# Fitting a nanobody to a sponge PB1 domain

How can a binder grip a surface that mixes greasy side chains, charged groups and exposed backbone? Hydrophobic groups need a close fit, while polar groups need partners to replace the water they lose. The target here is a PB1 domain-containing protein from Heteroscleromorpha, possibly just one domain of it, and the binder is a nanobody (VHH).

Target sequence: MSLIVKASLYGNWGRPEPLETRRFSIDQEVATSFTYLTQKLAQVFSNLEADKIIVTYADADGDKVTISTDDELTEALSQFDGTIFRIAIKSKLIANYYA

Starting nanobody: QVQLQESGGGLVQAGGSLRLSCAASGTTDNILRMGWYRQAPGKEREFVATILFVGVARYADSVKGRFTISRDNAKNTVYLQMNSLKPEDTAVYYCAVKVRDPYNDDRAYTYWGQGTQVTVSS

All structures and outcomes here are computational predictions, and none comes from an assay. Numbering is sequential along each chain and follows no antibody scheme. Each trial mutates the nanobody that is the current lead, initially the starting design, and is judged against it.

## Trial 1: R58S + D106T

The binder's Arg58, in CDR2, hydrogen-bonds to the backbone of target Ser78, and its Asp106, in CDR3, forms a salt bridge with target Arg23. What happens when both become small and neutral?

Prediction: The pair is tolerated, and the lead stays. Ser58 keeps the backbone bond, while Thr106 gives up the bridge and only grazes target Thr83 and Ile84. Neither charge appears essential.

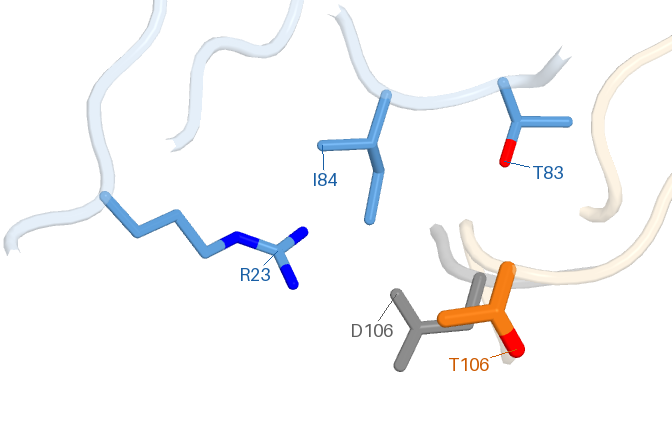
D106T beside target Arg23, Thr83 and Ile84, with the old side chain gray, the new one orange and target residues blue. Throughout, dashed lines are the polar contacts of just the one model drawn; the discussion ignores those that don't recur across predictions.

## Trial 2: L32G

Leu32, in the binder's CDR1, rests against target Met1 and Thr83. What does removing its side chain do?

Prediction: Binding is expected to be far weaker, and the mutation is dropped. The model finds no reliable docking arrangement. Glycine probably removes a hydrophobic anchor and may also loosen the loop.

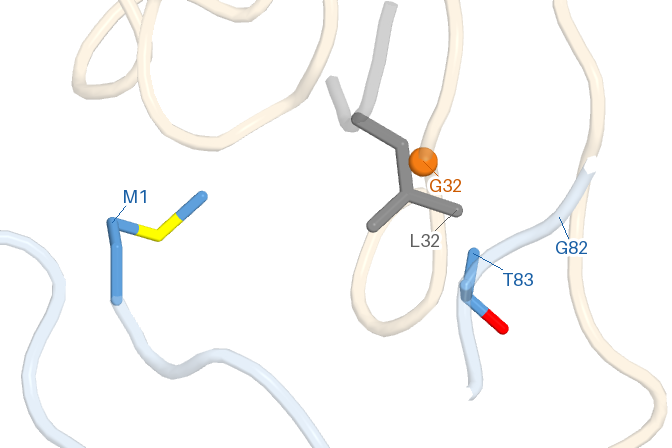
L32G with target Met1, Gly82 and Thr83.

## Trial 3: L32F + F53M

Next to the patch under binder Leu32, Phe53 of CDR2 covers target Met1, Ser2, Leu3 and Gln28. Can the aromatic ring move from one position to the other?

Prediction: The modelled interface deteriorates, so the lead stands. Phe32 keeps only target Thr83, Met53 keeps only Met1, and the binder's Lys98 and Arg100 lose hydrogen bonds. Shape seems to matter beyond hydrophobicity, though either mutation could be responsible.

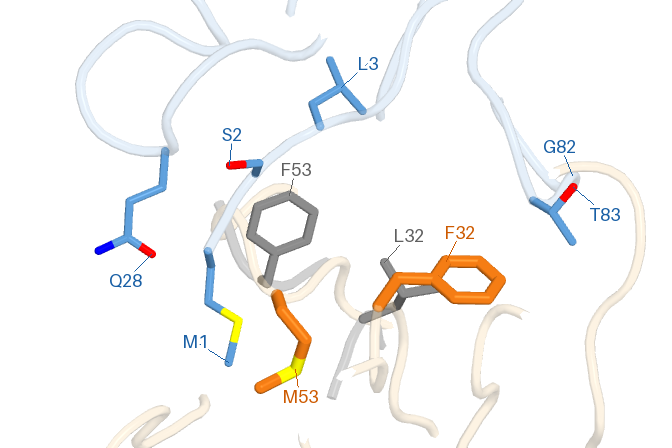
L32F + F53M with target Met1, Ser2, Leu3, Gln28 and Thr83.

## Trial 4: L52G + D106E

Binder Leu52, in CDR2, lies against target Leu77 and Phe80, while Asp106 pairs with target Arg23. How does trimming one and lengthening the other fare?

Prediction: The pair destabilizes the modelled complex and is discarded. Gly52 has no lasting contact, Glu106 switches to target Lys6 and Arg86, and both CDR1 contact residues lose interactions. The new salt bridges may not repay the lost hydrophobic packing.

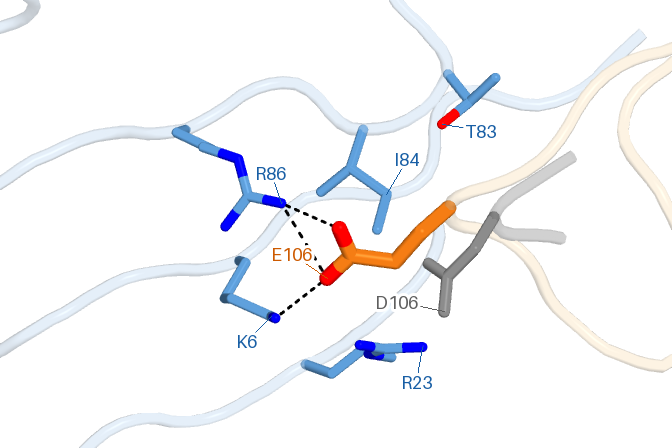
D106E with target Lys6, Arg23, Ile84 and Arg86.

## Trial 5: L52I + A108S

Binder Leu52 spans target Leu77 and Phe80, whereas Ala108 in CDR3 only brushes target Thr83. What do a shifted branch and an added hydroxyl do?

Prediction: Modelled binding is about the same, and neither is kept. Ile52 holds Leu77 but lets go of Phe80, Ser108 stays peripheral, and binder Lys98 gains a salt bridge to target Asp81. Position 52 seems to allow some variation in hydrophobic shape.

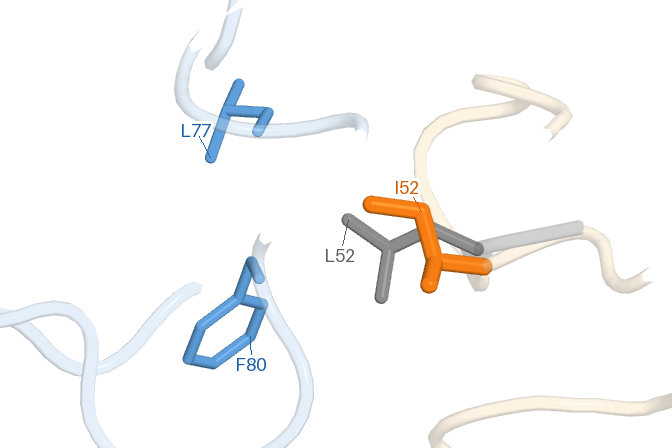
L52I with target Leu77 and Phe80.

## Trial 6: V54F + V56I

In the binder's CDR2, Val54 touches target Gln28, and Val56 sits against the target helix at Thr74, Leu77 and Ser78. How does extra bulk affect them?

Prediction: Predicted binding is weaker, and the lead is unchanged. Phe54 additionally reaches target Ala31 and Leu77, and Ile56 keeps the helix contacts, but binder Leu52 loses both its partners. The larger side chains may crowd it away.

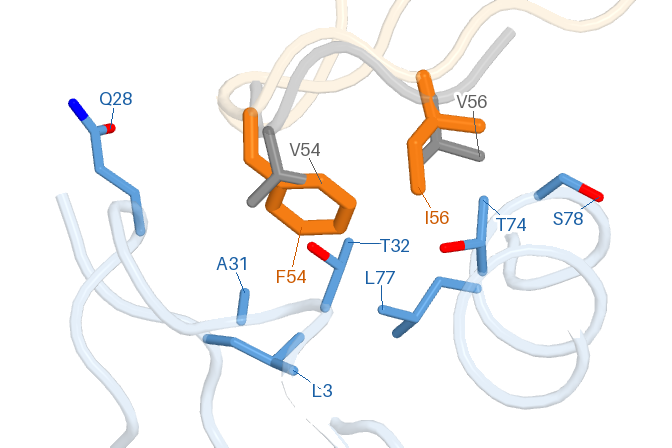
V54F + V56I with target Gln28, Ala31, Thr74, Leu77 and Ser78.

## Trial 7: R58E + R100K

Binder Arg58 bonds to the backbone of target Ser78. Arg100, in CDR3, bonds to that of target Ser2 and leans on Ile4. What follows from replacing both?

Prediction: The combination is predicted to be damaging and is set aside. Both backbone bonds vanish, Lys100 shifts to target Thr83, and binder Asp106 loses its bridge. Lysine may lack the bonding geometry of arginine's flat guanidinium group, but the charge reversal at 58 could also contribute.

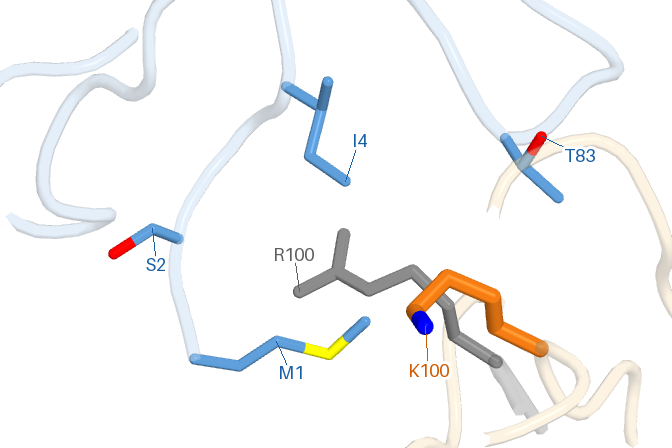
R100K with target Met1, Ser2, Ile4 and Thr83.

## Trial 8: I31L + L52F

Ile31, in the binder's CDR1, skims target Met1, and Leu52 meets target Leu77 and Phe80. How do an isomer and a ring compare?

Prediction: The modelled interface holds level, so the lead remains. Leu31 is still marginal, while Phe52 keeps both partners and adds target Leu3. The patch apparently has room for a ring, without a clear benefit.

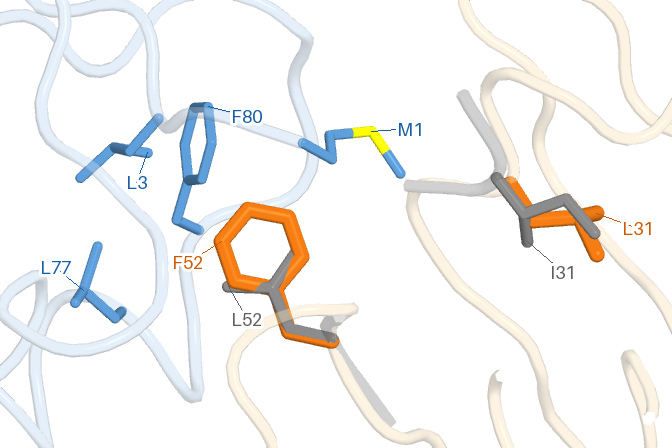
I31L + L52F with target Met1, Leu3, Leu77 and Phe80.

## Trial 9: D106N

Binder Asp106 pairs with target Arg23. What happens with a neutral amide of similar size?

Prediction: The change is tolerated but not adopted. Asn106 loses the bridge and lies loosely near target Thr83, Ile84 and Arg86. Binder Asp105 still pairs with Arg23, which may make a second acid redundant.

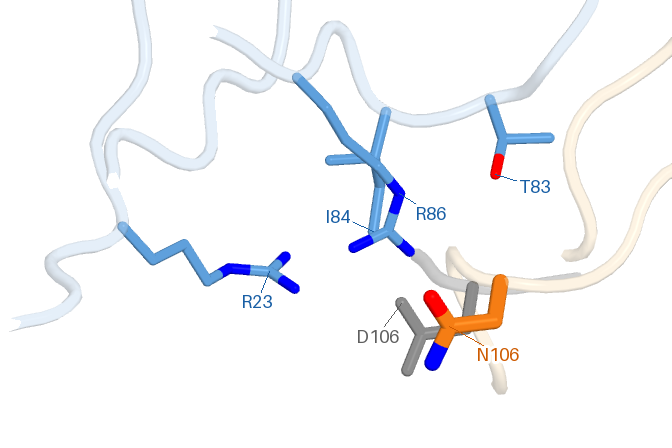
D106N with target Arg23, Thr83, Ile84 and Arg86.

## Trial 10: L32I

Binder Leu32 contacts target Met1 and Thr83. Is isoleucine equivalent here?

Prediction: Expected binding is weaker, so leucine stays. Ile32 retains Thr83 but loses Met1. Branching closer to the backbone may suit this spot less well.

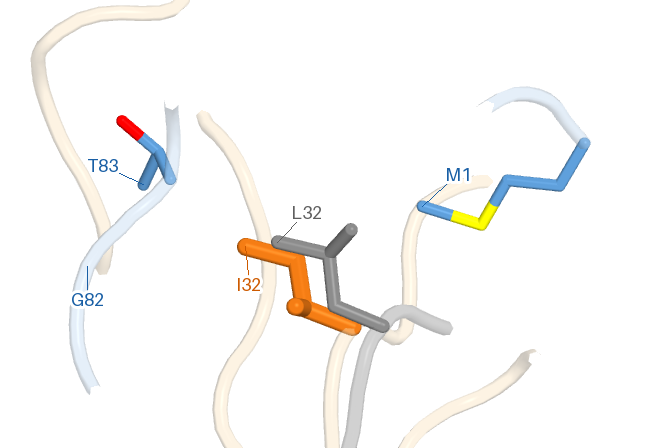
L32I with target Met1, Gly82 and Thr83.

## Trial 11: I31V + D105E

Binder Ile31 grazes target Met1. Asp105, in CDR3, touches target Ile4, bridges to Arg23 and makes a backbone hydrogen bond with Thr83. What comes of shortening the first and extending the second?

Prediction: The modelled interface improves, and this becomes the current lead. Val31 and Glu105 keep their predecessors' contacts, and binder Asp106 gains a backbone bond with Thr83. The longer acid may let CDR3 settle more comfortably, though neither mutation is tested alone.

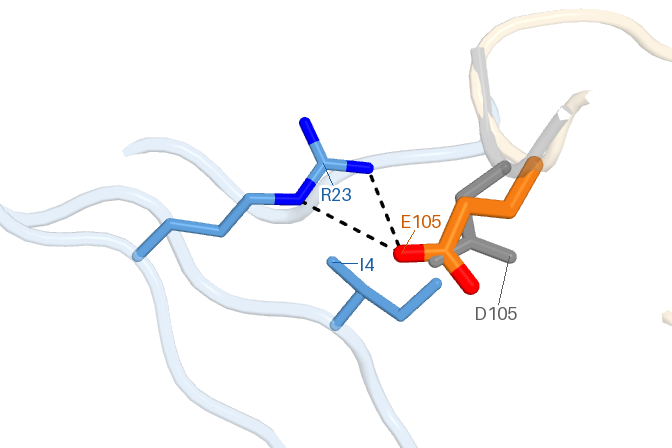
D105E with target Ile4 and Arg23.

## Trial 12: D106S

Binder Asp106 now has both its bridge to target Arg23 and a backbone bond with target Thr83. How does serine compare?

Prediction: Computed binding is essentially unchanged, and aspartate remains. Ser106 loses the bridge but keeps the backbone bond, again suggesting that this charge is dispensable.

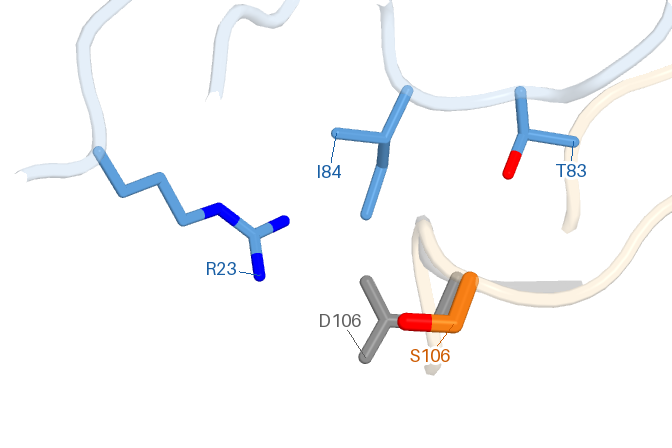
D106S with target Arg23, Thr83 and Ile84.

## Trial 13: V54T

Binder Val54 lies against target Gln28. What does swapping a methyl for a hydroxyl do?

Prediction: V54T is predicted to be advantageous and joins the lead. Thr54 only lightly touches target Gln28 and Ala31, while binder Arg33 gains a hydrogen bond to the backbone of target Leu77. A small polar group may suit this edge, although its own contacts do not explain the gain.

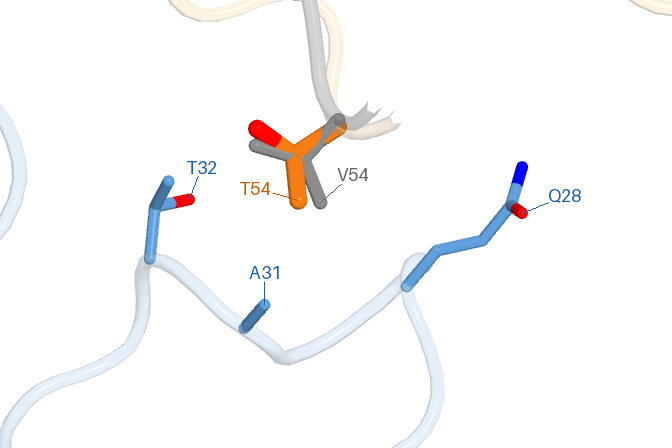
V54T with target Gln28, Ala31 and Thr32.

## Trial 14: L32I

Binder Leu32 still meets target Met1 and Thr83. How does isoleucine fare in the updated lead?

Prediction: It greatly destabilizes the modelled complex and is rejected. Ile32 keeps both contacts this time, but neighboring Arg33 loses its bond to target Leu77. Losing Met1 therefore cannot be the general explanation, and early branching may instead disturb CDR1.

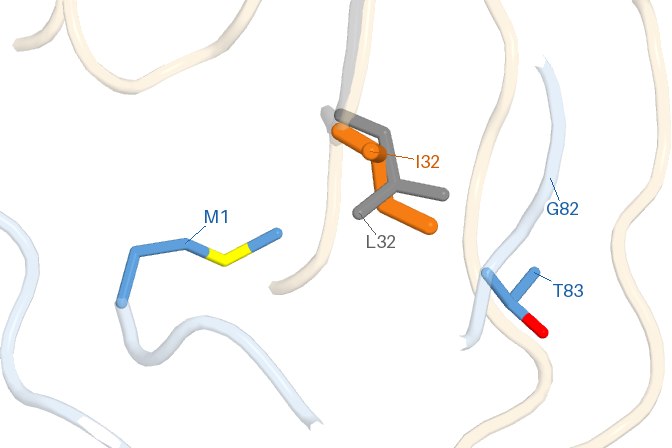
L32I with target Met1, Gly82 and Thr83.

## Trial 15: R33Y + T54H

Arg33, in the binder's CDR1, bonds to the backbone of target Leu77 and Phe80, and Thr54 brushes target Gln28 and Ala31. What do rings at both positions bring?

Prediction: The modelled interface deteriorates sharply, and the lead holds. Tyr33 bonds to the target backbone from Phe80 to Gly82, but His54 finds no stable partner. Binder Leu32, Leu52 and Val56 each lose a contact, suggesting that one or both rings displace the hydrophobic anchors.

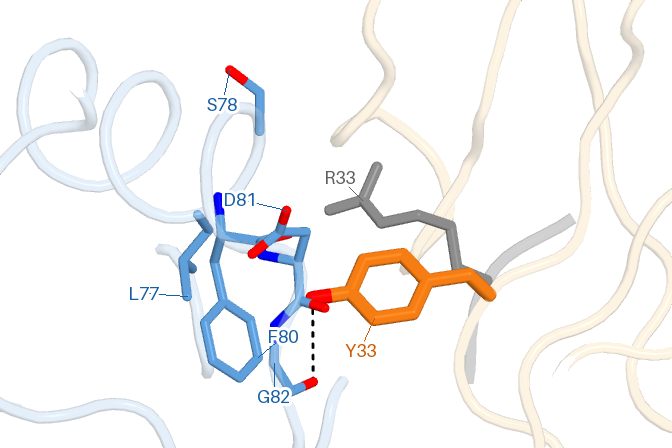
R33Y with target Leu77, Phe80, Asp81 and Gly82.

## Trial 16: R107S

Arg107, in the binder's CDR3, makes only glancing contact with target Thr83. Does its long, charged side chain matter?

Prediction: Serine is tolerated, though not carried forward. It grazes Thr83 just as arginine does, so this side chain probably contributes little.

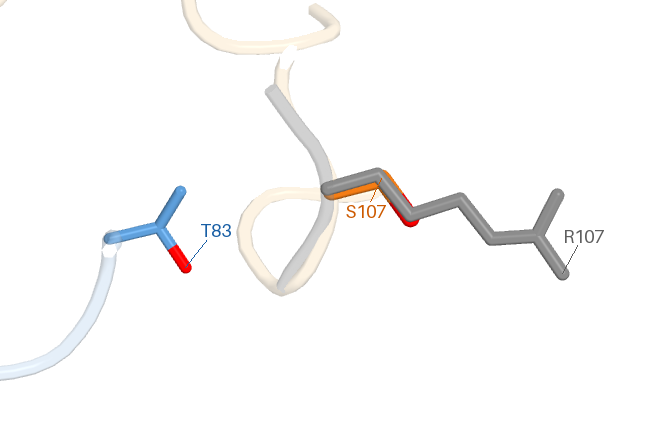
R107S with target Thr83.

## Trial 17: N30L + R33I

In the binder's CDR1, Asn30 skims target Met1, and Arg33 bonds to the backbone of target Leu77 and Phe80. What if both turn hydrophobic?

Prediction: Predicted binding is weaker, and both are dropped. Leu30 remains peripheral, while Ile33 touches target Asp81 but cannot donate side-chain hydrogen bonds. Leaving the target's backbone carbonyls unpartnered is a plausible cost.

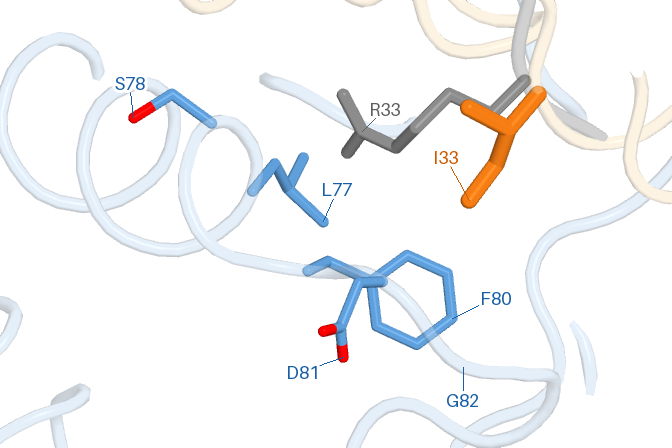
R33I with target Leu77, Phe80, Asp81 and Gly82.

## Trial 18: R58G + K98H

Binder Arg58 lies against target Ser78 and bonds to its backbone, while Lys98 in CDR3 bonds to the backbone of target Asp81. What is the effect of replacing these two positive residues?

Prediction: The pair is predicted to stabilize the complex and forms the new lead. Gly58 hardly meets Ser78, and His98 makes no persistent contact. Binder Arg33, however, trades its Leu77 bond for backbone bonds to target Asp81 and Gly82. Removing Lys98 may free that loop for Arg33, but the two mutations cannot be separated.

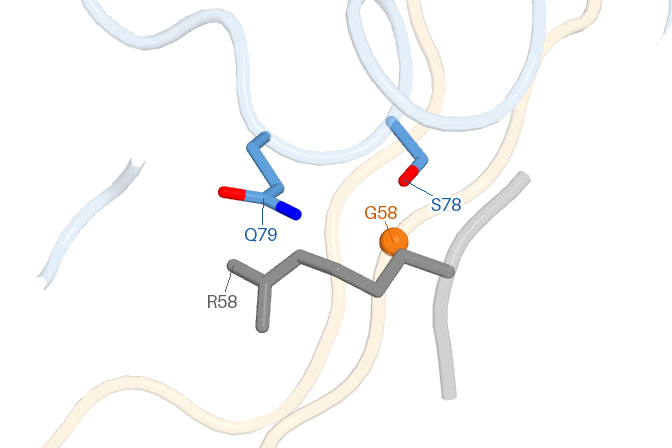
R58G with target Ser78 and Gln79.

## Trial 19: L52E

Binder Leu52 covers target Leu77 and Phe80. How does an acid fare there?

Prediction: Modelled binding is much weaker, and leucine is retained. No dependable bound arrangement emerges, probably because burying a carboxylate against hydrophobic side chains strips away its water without supplying a partner.

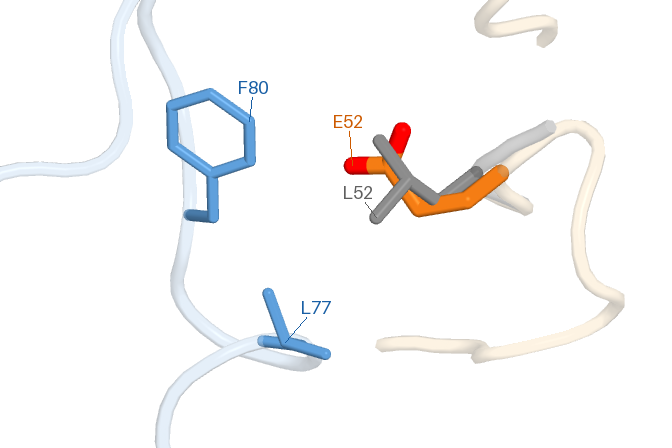
L52E, laid onto the earlier design's pose, with target Leu77 and Phe80.

## What this target wants

The best design comes from trial 18 and carries I31V + V54T + R58G + K98H + D105E. Its predicted binding is far stronger than the starting nanobody's, and its interface is modelled with confidence.

Final nanobody: QVQLQESGGGLVQAGGSLRLSCAASGTTDNVLRMGWYRQAPGKEREFVATILFTGVAGYADSVKGRFTISRDNAKNTVYLQMNSLKPEDTAVYYCAVHVRDPYNEDRAYTYWGQGTQVTVSS

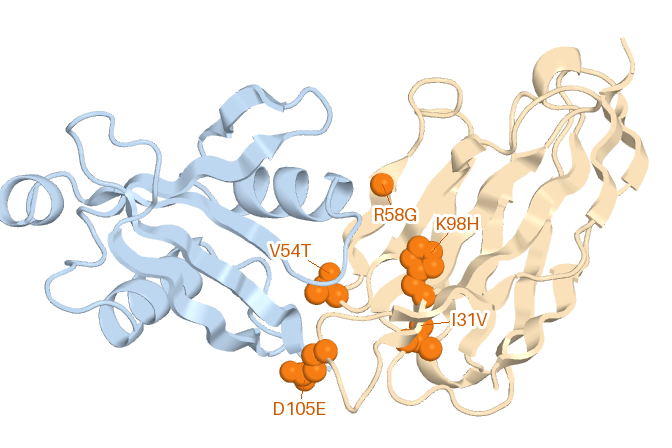
The final complex, with the target pale blue, the binder pale orange and side chains that differ from the start as orange spheres.

The predictions favor well-fitted hydrophobic anchors: binder Leu32 against target Met1 and Thr83, and leucine, isoleucine or phenylalanine at 52 by target Leu77. Binder Phe53 covers the target's N-terminus and Gln28, and Val56 meets its helix, though both are changed only in paired mutations.

Around these anchors, they favor hydrogen-bond donors facing target backbone, with binder Arg33 at the Phe80–Gly82 loop and Arg100 at Ser2. The lead also has an acid, Glu105, facing target Arg23, and a small polar residue, Thr54, beside target Gln28. Charges at binder positions 58, 98, 106 and 107 appear optional.

The predictions argue against glycine or isoleucine at binder position 32 and an acid at 52. Less certainly, they disfavor glycine at 52, rings at 54 and replacing Arg33. Extra contacts seem to offer little when they come at the anchors' expense.